# Changing a minibinder against an actinomycete AMP-binding protein

The target is an AMP-binding protein from Actinomycetes, possibly just one domain of it.

Target sequence: VCDPVRTHAETAPDSVALRSERGEWTYRQLHRLATRYGGALVAAGLRPGDRVLLAAPSVPEFVVAYLGIQAAGCVVVPVNTMSTRAEVDYFLTDADCALAIAWHELGPAVTEAADHTGTPFWSLPAGAQVAAEPVECADRDRTDTAAILDTSRTTGRPQG

Starting binder sequence: QKIHDKFLLFILKMKIQLNHFKRSKDFSKKMKMMMLQGFQKQFEAKFQEIMEEVDEDDEEEEEEIFEEFQEEIEEAMEEVEEEEQ

A model of the two together, with the target as the first chain:
Amino acid sequence: VCDPVRTHAETAPDSVALRSERGEWTYRQLHRLATRYGGALVAAGLRPGDRVLLAAPSVPEFVVAYLGIQAAGCVVVPVNTMSTRAEVDYFLTDADCALAIAWHELGPAVTEAADHTGTPFWSLPAGAQVAAEPVECADRDRTDTAAILDTSRTTGRPQG
Amino acid sequence: QKIHDKFLLFILKMKIQLNHFKRSKDFSKKMKMMMLQGFQKQFEAKFQEIMEEVDEDDEEEEEEIFEEFQEEIEEAMEEVEEEEQ
């Protein structure tokens, strides 16, 4: 697991980590979802160092998937949700991606590129809940994401 | 409040992607430029959408954050241009 997100889930689990139009997500929820998402990746056979393409809009599920991929020891290849099939094809091939993940409401570009390149494909559903055992985070480099989460909360409007 | 939350989540995503990109050593120069150009396009389009919905009283703060992030993207592009392939 990413140590700083895990640390917040242990020390302030009910603090809000993310806010969206669909509600608030606590550090406990974020940690639980991310480690299980990573567990699903490991159960599917992904190994540390594998590249995983991720196409998702600005939704909390993007963070869950991002952290989950990292928790599995994999490398995220983030792409613009408006990327064409040809662009996604290039990303999958150039990075030698082992998996392509796309938000369930996106158009067909990612699925078509994944089919064309023979890359497995996962749809990222609302809530990002998966039935998998949590994975233990294997990478120390994930501290930057936790710092970014904290910074984003402090860059909001100050409370008087 | 809902517009501010949308803005913060968008900025969070962009920061995660940019920071990840800056740390990456596994992507080709061409792939890096394509990704950054895509981030820039996504950022500009989404920011315009959000600013049309934000209250005038909050507009200056969001614009400062936008300008800071735009500079980070341009800096990243310059660094990639200077890389050897």

All structures and binding effects here are model predictions, not experimental findings.

## H4D and L12F

In the binder's first helix, His4 grazes target Gly156, while Leu12 rests against target Ile148 and Leu149. For binding, this pair of changes is predicted to be strongly detrimental, so the starting design remains the parent sequence.

Asp4 makes no lasting contact, while Phe12 additionally reaches target Leu18, Val63 and Ser152. More contact need not mean a better fit: the ring may crowd this hydrophobic patch, though Asp4 could also be responsible.

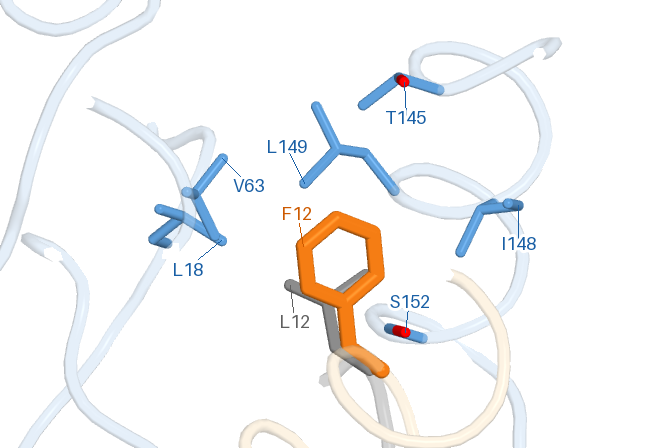
L12F beside target Leu18, Val63, Ile148, Leu149 and Ser152, with the old side chain gray, the new one orange and target residues blue. In every panel, a dashed line is a polar contact in that particular model; the description keeps to bonds found in a majority of the models.

## K13N and I16L

Binder Lys13 lies along target Pro57, Ser58 and Phe62 and hydrogen-bonds to the Ala56 backbone. Binder Ile16 touches target Phe62, Tyr66, Thr145 and Ile148. Predicted binding deteriorates sharply versus the parent sequence.

The shorter Asn13 loses Ala56 and Pro57, and Leu16 trades both aromatic partners for target Val63. Lost reach at 13 or altered shape at 16 could each be costly.

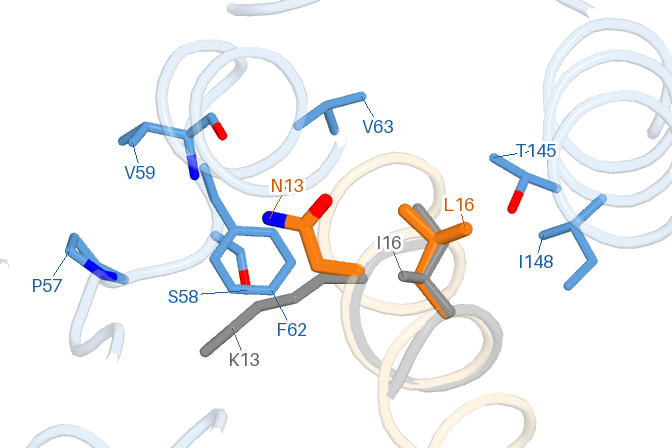
K13N and I16L near target Pro57, Ser58, Phe62, Val63 and Ile148.

## L9R and L12Y

Binder Leu9 covers target Ser20, Ser58, Val59 and Pro60, a helical turn from Leu12 and its partners, target Ile148 and Leu149. Judged against the parent sequence, these changes confer greatly diminished predicted binding.

The mutant cannot be placed reliably on the target, so its contacts are unknown. Plausibly, a charge and a bulky phenol are hard to accommodate where leucines sat.

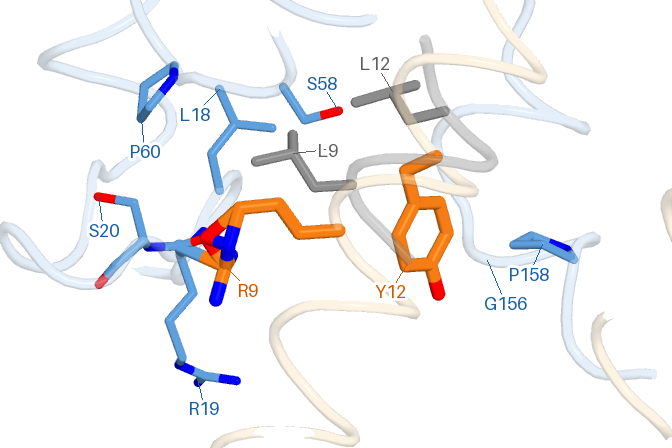
L9R and L12Y with target Leu18, Arg19, Ser20, Ser58 and Pro60.

## I16R and Q42K

Binder Ile16 sits against the target's Phe62 and Tyr66 rings, and Gln42, in the second helix, meets target Asn80. The combination is predicted to be very harmful to binding.

No trustworthy bound arrangement emerges. Burying arginine among hydrophobic side chains is a likely penalty, but Lys42 may contribute.

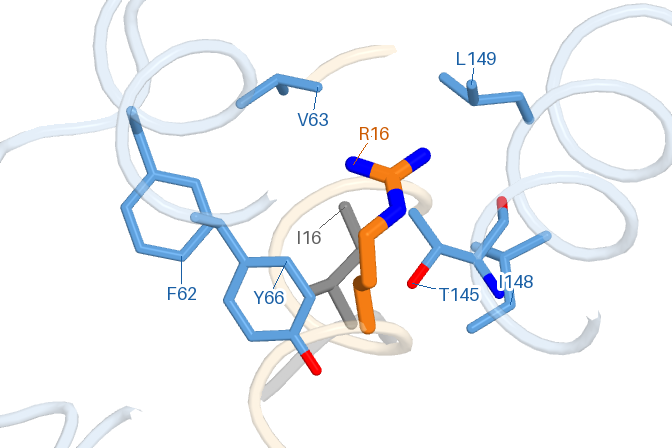
I16R, laid onto the earlier design's pose, among target Phe62, Val63, Tyr66, Ile148 and Leu149.

## D5P

Binder Asp5, early in the first helix, leans on target Arg19. With proline here, predicted binding falls below that of the parent sequence.

Pro5 only brushes Arg19. The change removes a negative charge beside a positive one, and proline, lacking a backbone NH, may also disturb the helix.

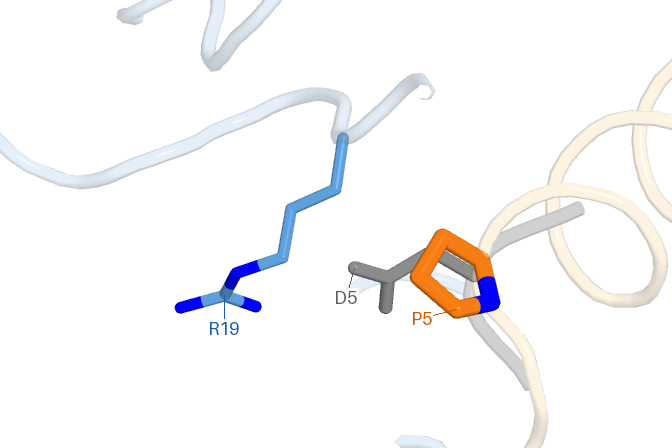
D5P next to target Arg19.

## F10Q

Binder Phe10 touches target Ser58. Compared with the parent sequence, F10Q gives weaker predicted binding.

Gln10 keeps that contact and adds a hydrogen bond to Ser58. An exposed hydrogen bond competes with water, so it may not repay the loss of a nonpolar side chain.

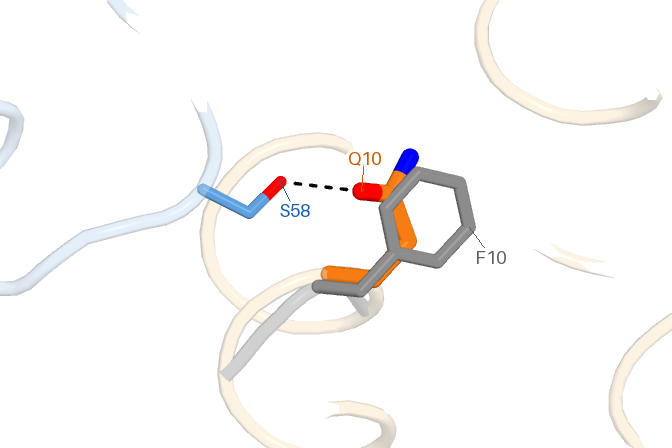
F10Q next to target Ser58.

## F27I and E61D

Binder Phe27, in the loop after the first helix, rests on target Val77, while Glu61 in the third helix skims target Thr155. The predicted effect on binding is severely detrimental.

Ile27 leaves Val77 and only just reaches target Val76, and Asp61 has no stable partner. Losing the ring's cover over the target strand seems the likelier cause, though neither change is tested alone.

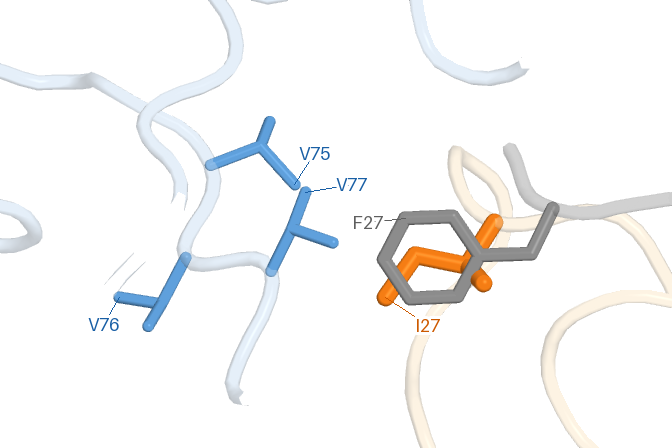
F27I by target Val75, Val76 and Val77.

## K30Y and M31T

In the binder's second helix, Lys30 lies against target Tyr90, and Met31 against target Phe91, Asp94 and Ala95. Modelled binding declines relative to the parent sequence.

Tyr30 retains Tyr90. Thr31 keeps Phe91 and hydrogen-bonds to Tyr90 and Asp94, but loses Ala95, and binder Ser28 loses its own bond to Asp94. A small polar residue may fill this site poorly, although Tyr30 could share the blame.

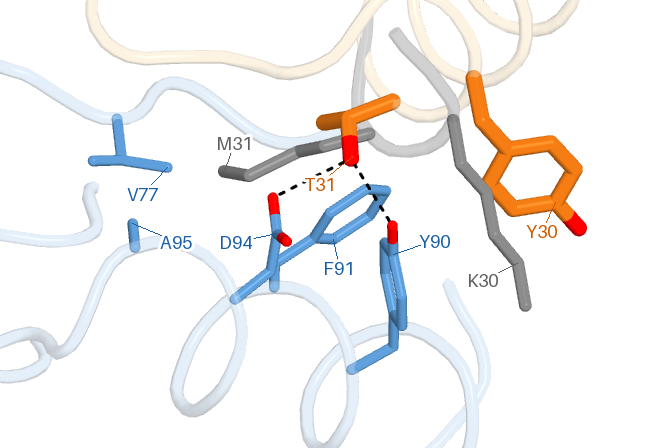
K30Y and M31T near target Tyr90, Phe91, Asp94 and Ala95.

## F10N and R23F

Binder Phe10 contacts target Ser58, and Arg23, at the end of the first helix, forms a salt bridge with target Asp144. Against the parent sequence, the mutant is expected to bind far less well.

Asn10 hydrogen-bonds to Ser58, as Gln10 did. Phe23 scarcely reaches target Arg142 and Asp144, and binder Asp5 loses target Arg19. The missing salt bridge probably compounds the cost of a polar residue at 10.

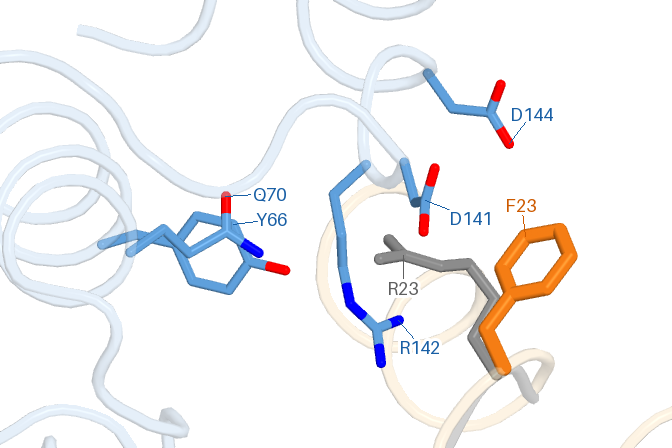
R23F near target Asp141, Arg142 and Asp144.

## V54A

Binder Val54 sits in a loop, with no persistent target contact. For predicted binding, V54A is essentially neutral, and it is not kept.

Ala54 also stays clear of the target, which likely explains the indifference.

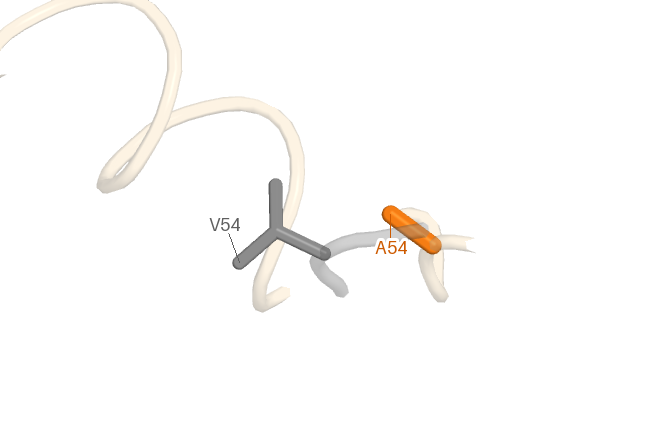
V54A, with no target residue close enough to be drawn.

## K46E

Binder Lys46, in the second helix, has no regular partner on the target. Predicted binding improves over the parent sequence, and this mutant becomes the new parent.

Glu46 hydrogen-bonds to target Ser58, whose hydroxyl suits a carboxylate acceptor. Binder Gln42 also gains contact with target Thr81, including a bond to its backbone, while Phe10 loosens from Ser58. The new bonds probably secure this end of the helix.

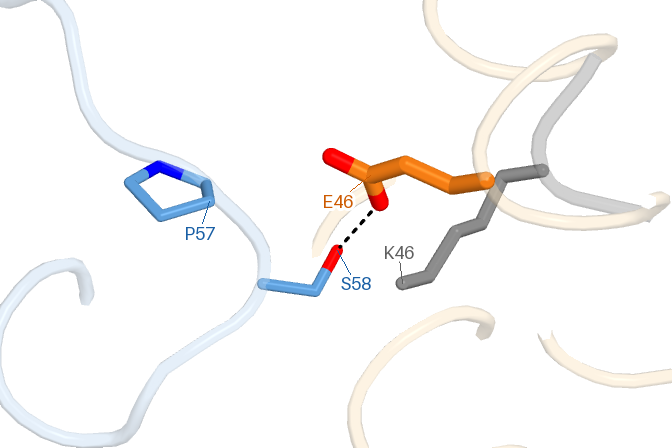
K46E beside target Pro57 and Ser58.

## K41L

Binder Lys41, also in the second helix, lightly touches target Asn80 and Met82. Judged against the new parent sequence, K41L confers much weaker predicted binding.

Leu41 makes no sustained contact. Binder Gln42 loses target Thr81 and binder Met34 loses target Glu87, while other contacts form around target Val75, Val77 and Pro78. The helix may have shifted; Lys41's own faint contacts do not explain so large a loss.

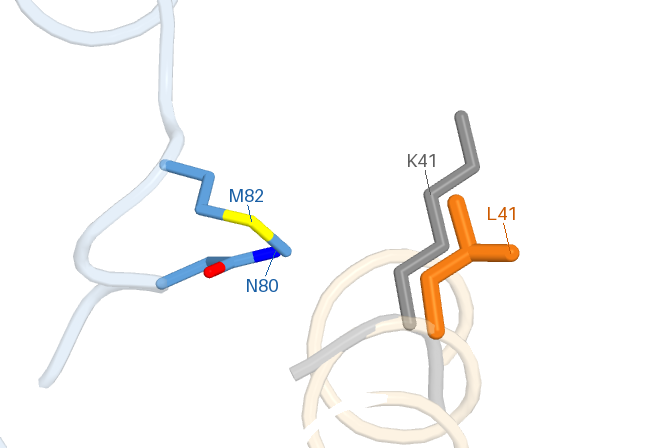
K41L near target Asn80 and Met82.

## K30Q and M35K

Binder Lys30 flanks target Tyr90, and Met35 nestles against target Pro78 and Phe91. Together the changes are predicted to be highly unfavorable for binding.

Gln30 adds a hydrogen bond to Tyr90. Lys35 keeps Phe91 but replaces its nonpolar contact with Pro78 by a bond to that residue's backbone. A charge in this hydrophobic spot is the likelier culprit, though the changes are not separated.

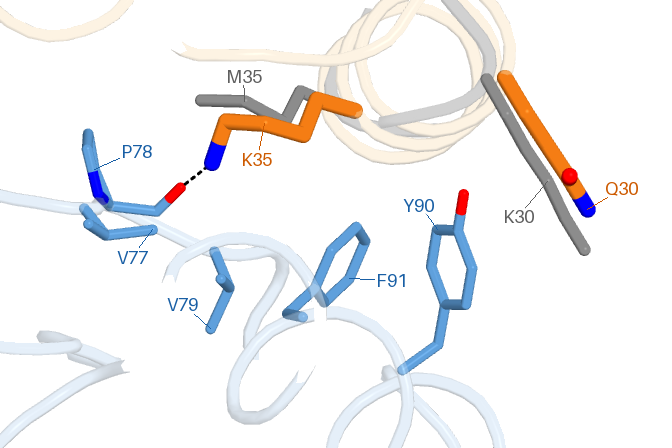
K30Q and M35K near target Pro78, Tyr90 and Phe91.

## L9M and K15T

Binder Leu9 now contacts target Ser58, Val59 and Pro60. Binder Lys15 touches target Ile148 and hydrogen-bonds to the Arg157 backbone. Predicted binding holds steady, and the parent sequence is retained.

Met9 covers the same residues, and Thr15 keeps Ile148 without the backbone bond. That bond appears dispensable, unless the two changes offset each other.

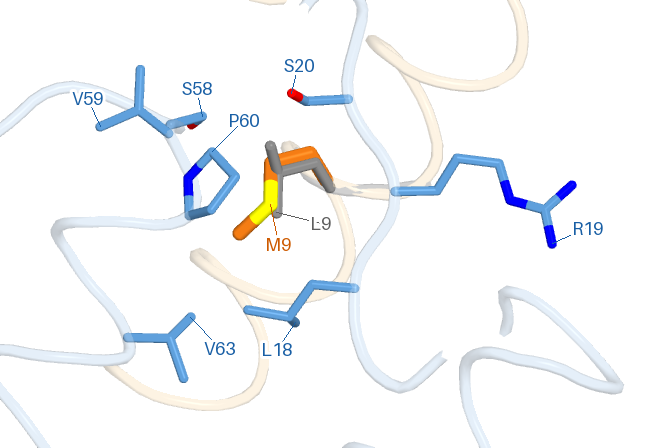
L9M near target Ser20, Ser58, Val59 and Pro60.

## F10L and E72Q

Binder Phe10 now only grazes target Ser58, and Glu72, in the third helix, is similarly marginal at target Pro158. Relative to the parent sequence, the pair confers improved predicted binding, and both changes are carried forward.

Leu10 settles against Ser58, while Gln72 remains peripheral. Binder Leu9 regains target Ser20 and binder Phe69 gains target Arg157, though the salt bridge from binder Lys6 to target Glu21 and the bond from binder Gly38 to target Asn80 disappear. A compact nonpolar residue may fit better beside Glu46, but removing the charge at 72 could also help.

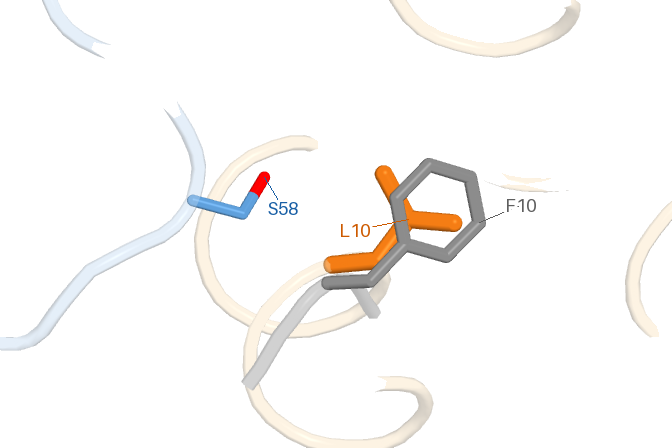
F10L next to target Ser58.

## M31I

Binder Met31 contacts target Phe91, Asp94 and Ala95. Isoleucine here is predicted to be neutral for binding and is not adopted.

Ile31 exchanges Ala95 for target Tyr90. Alongside the Thr31 mutant, this suggests that hydrophobic character matters more than exact shape or contact with Ala95.

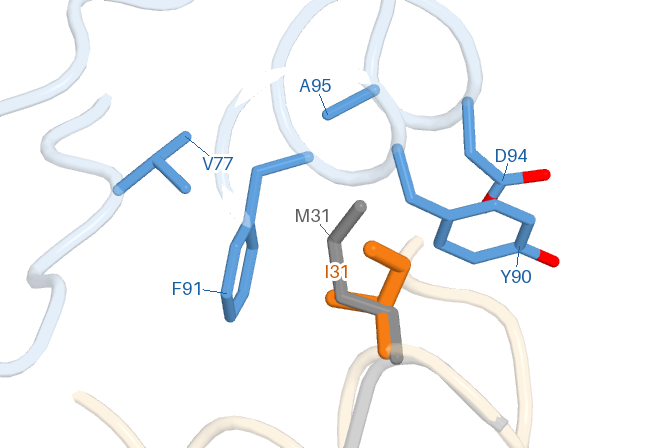
M31I among target Tyr90, Phe91, Asp94 and Ala95.

## K13F and M14I

Binder Lys13 bonds to the target's Ala56 backbone and runs past Pro57, Ser58 and Phe62, while binder Met14 makes no consistent contact. Modelled binding stays about level, so the parent sequence stands.

Phe13 covers the same target residues without the hydrogen bond, and Ile14 remains uninvolved. Position 13 therefore seems to need reach and nonpolar surface more than charge, which fits the earlier result with the short Asn13.

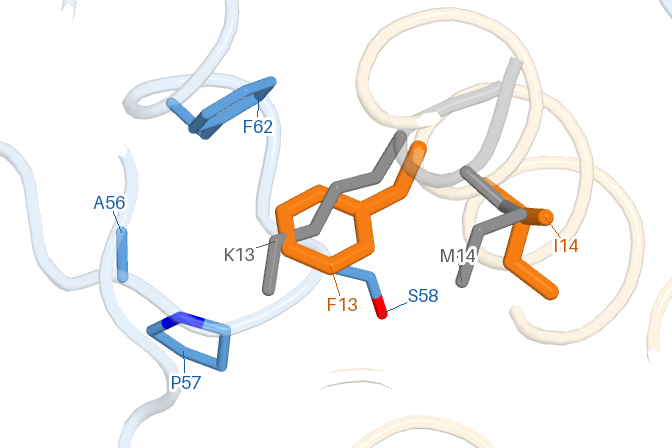
K13F and M14I near target Ala56, Pro57, Ser58 and Phe62.

## L9M

In the current parent sequence, binder Leu9 touches target Ser20, Ser58 and Pro60. On its own, L9M confers no appreciable change in predicted binding and is left out.

Met9 swaps Ser20 for target Val59, while binder Asp5 picks up Ser20. Either flexible hydrophobic side chain apparently serves.

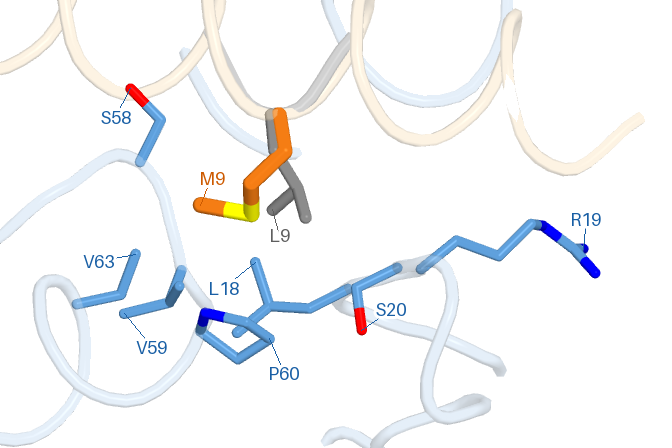
L9M alongside target Ser20, Ser58, Val59 and Pro60.

## The resulting design

The best design carries F10L, K46E and E72Q. It is predicted to bind far better than the starting design, and its interface is modelled with confidence.

Final binder sequence: QKIHDKFLLLILKMKIQLNHFKRSKDFSKKMKMMMLQGFQKQFEAEFQEIMEEVDEDDEEEEEEIFEEFQEQIEEAMEEVEEEEQ

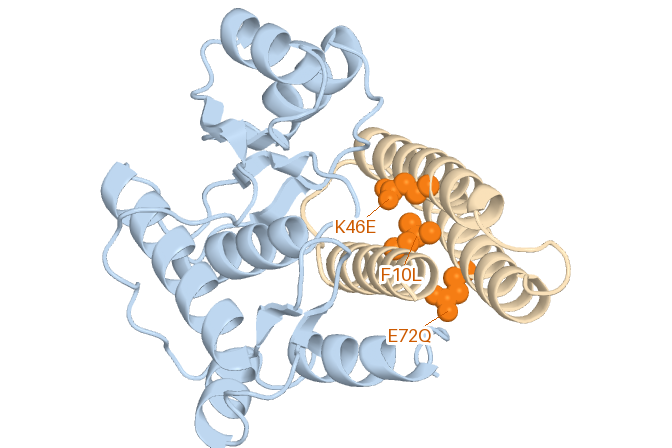
The whole final complex, with the target pale blue, the binder pale orange and side chains that differ from the start as orange spheres.

## What this target wants from a binder

The predictions favor a first helix with a well-fitted nonpolar face: leucine or methionine at 9 by target Pro60, leucine at 10 by Ser58, leucine at 12 by Ile148 and Leu149, and isoleucine at 16 by Phe62 and Tyr66. Position 13 accepts lysine or phenylalanine. In the following loop and second helix, they favor Phe27 on target Val77, methionine or isoleucine at 31 by Phe91, and Met35 against Pro78 and Phe91. Many of these preferences come from paired changes and remain tentative.

Around this core, the models favor specific polar contacts: binder Glu46 with target Ser58, Gln42 with Thr81, and Arg23 with Asp141 and Asp144. Asp5 and Lys41 are also worth keeping. Binder His20 bonds to the target's Val76 backbone, and Glu64 and Glu68 form salt bridges with target Arg157, but these positions are untested.

The predictions argue against charges at 9, 16 or 35, aromatic rings at 12, polar amides at 10 and proline at 5. Extra hydrogen bonds look useful when they add to the nonpolar fit, and tend to disappoint when they replace it.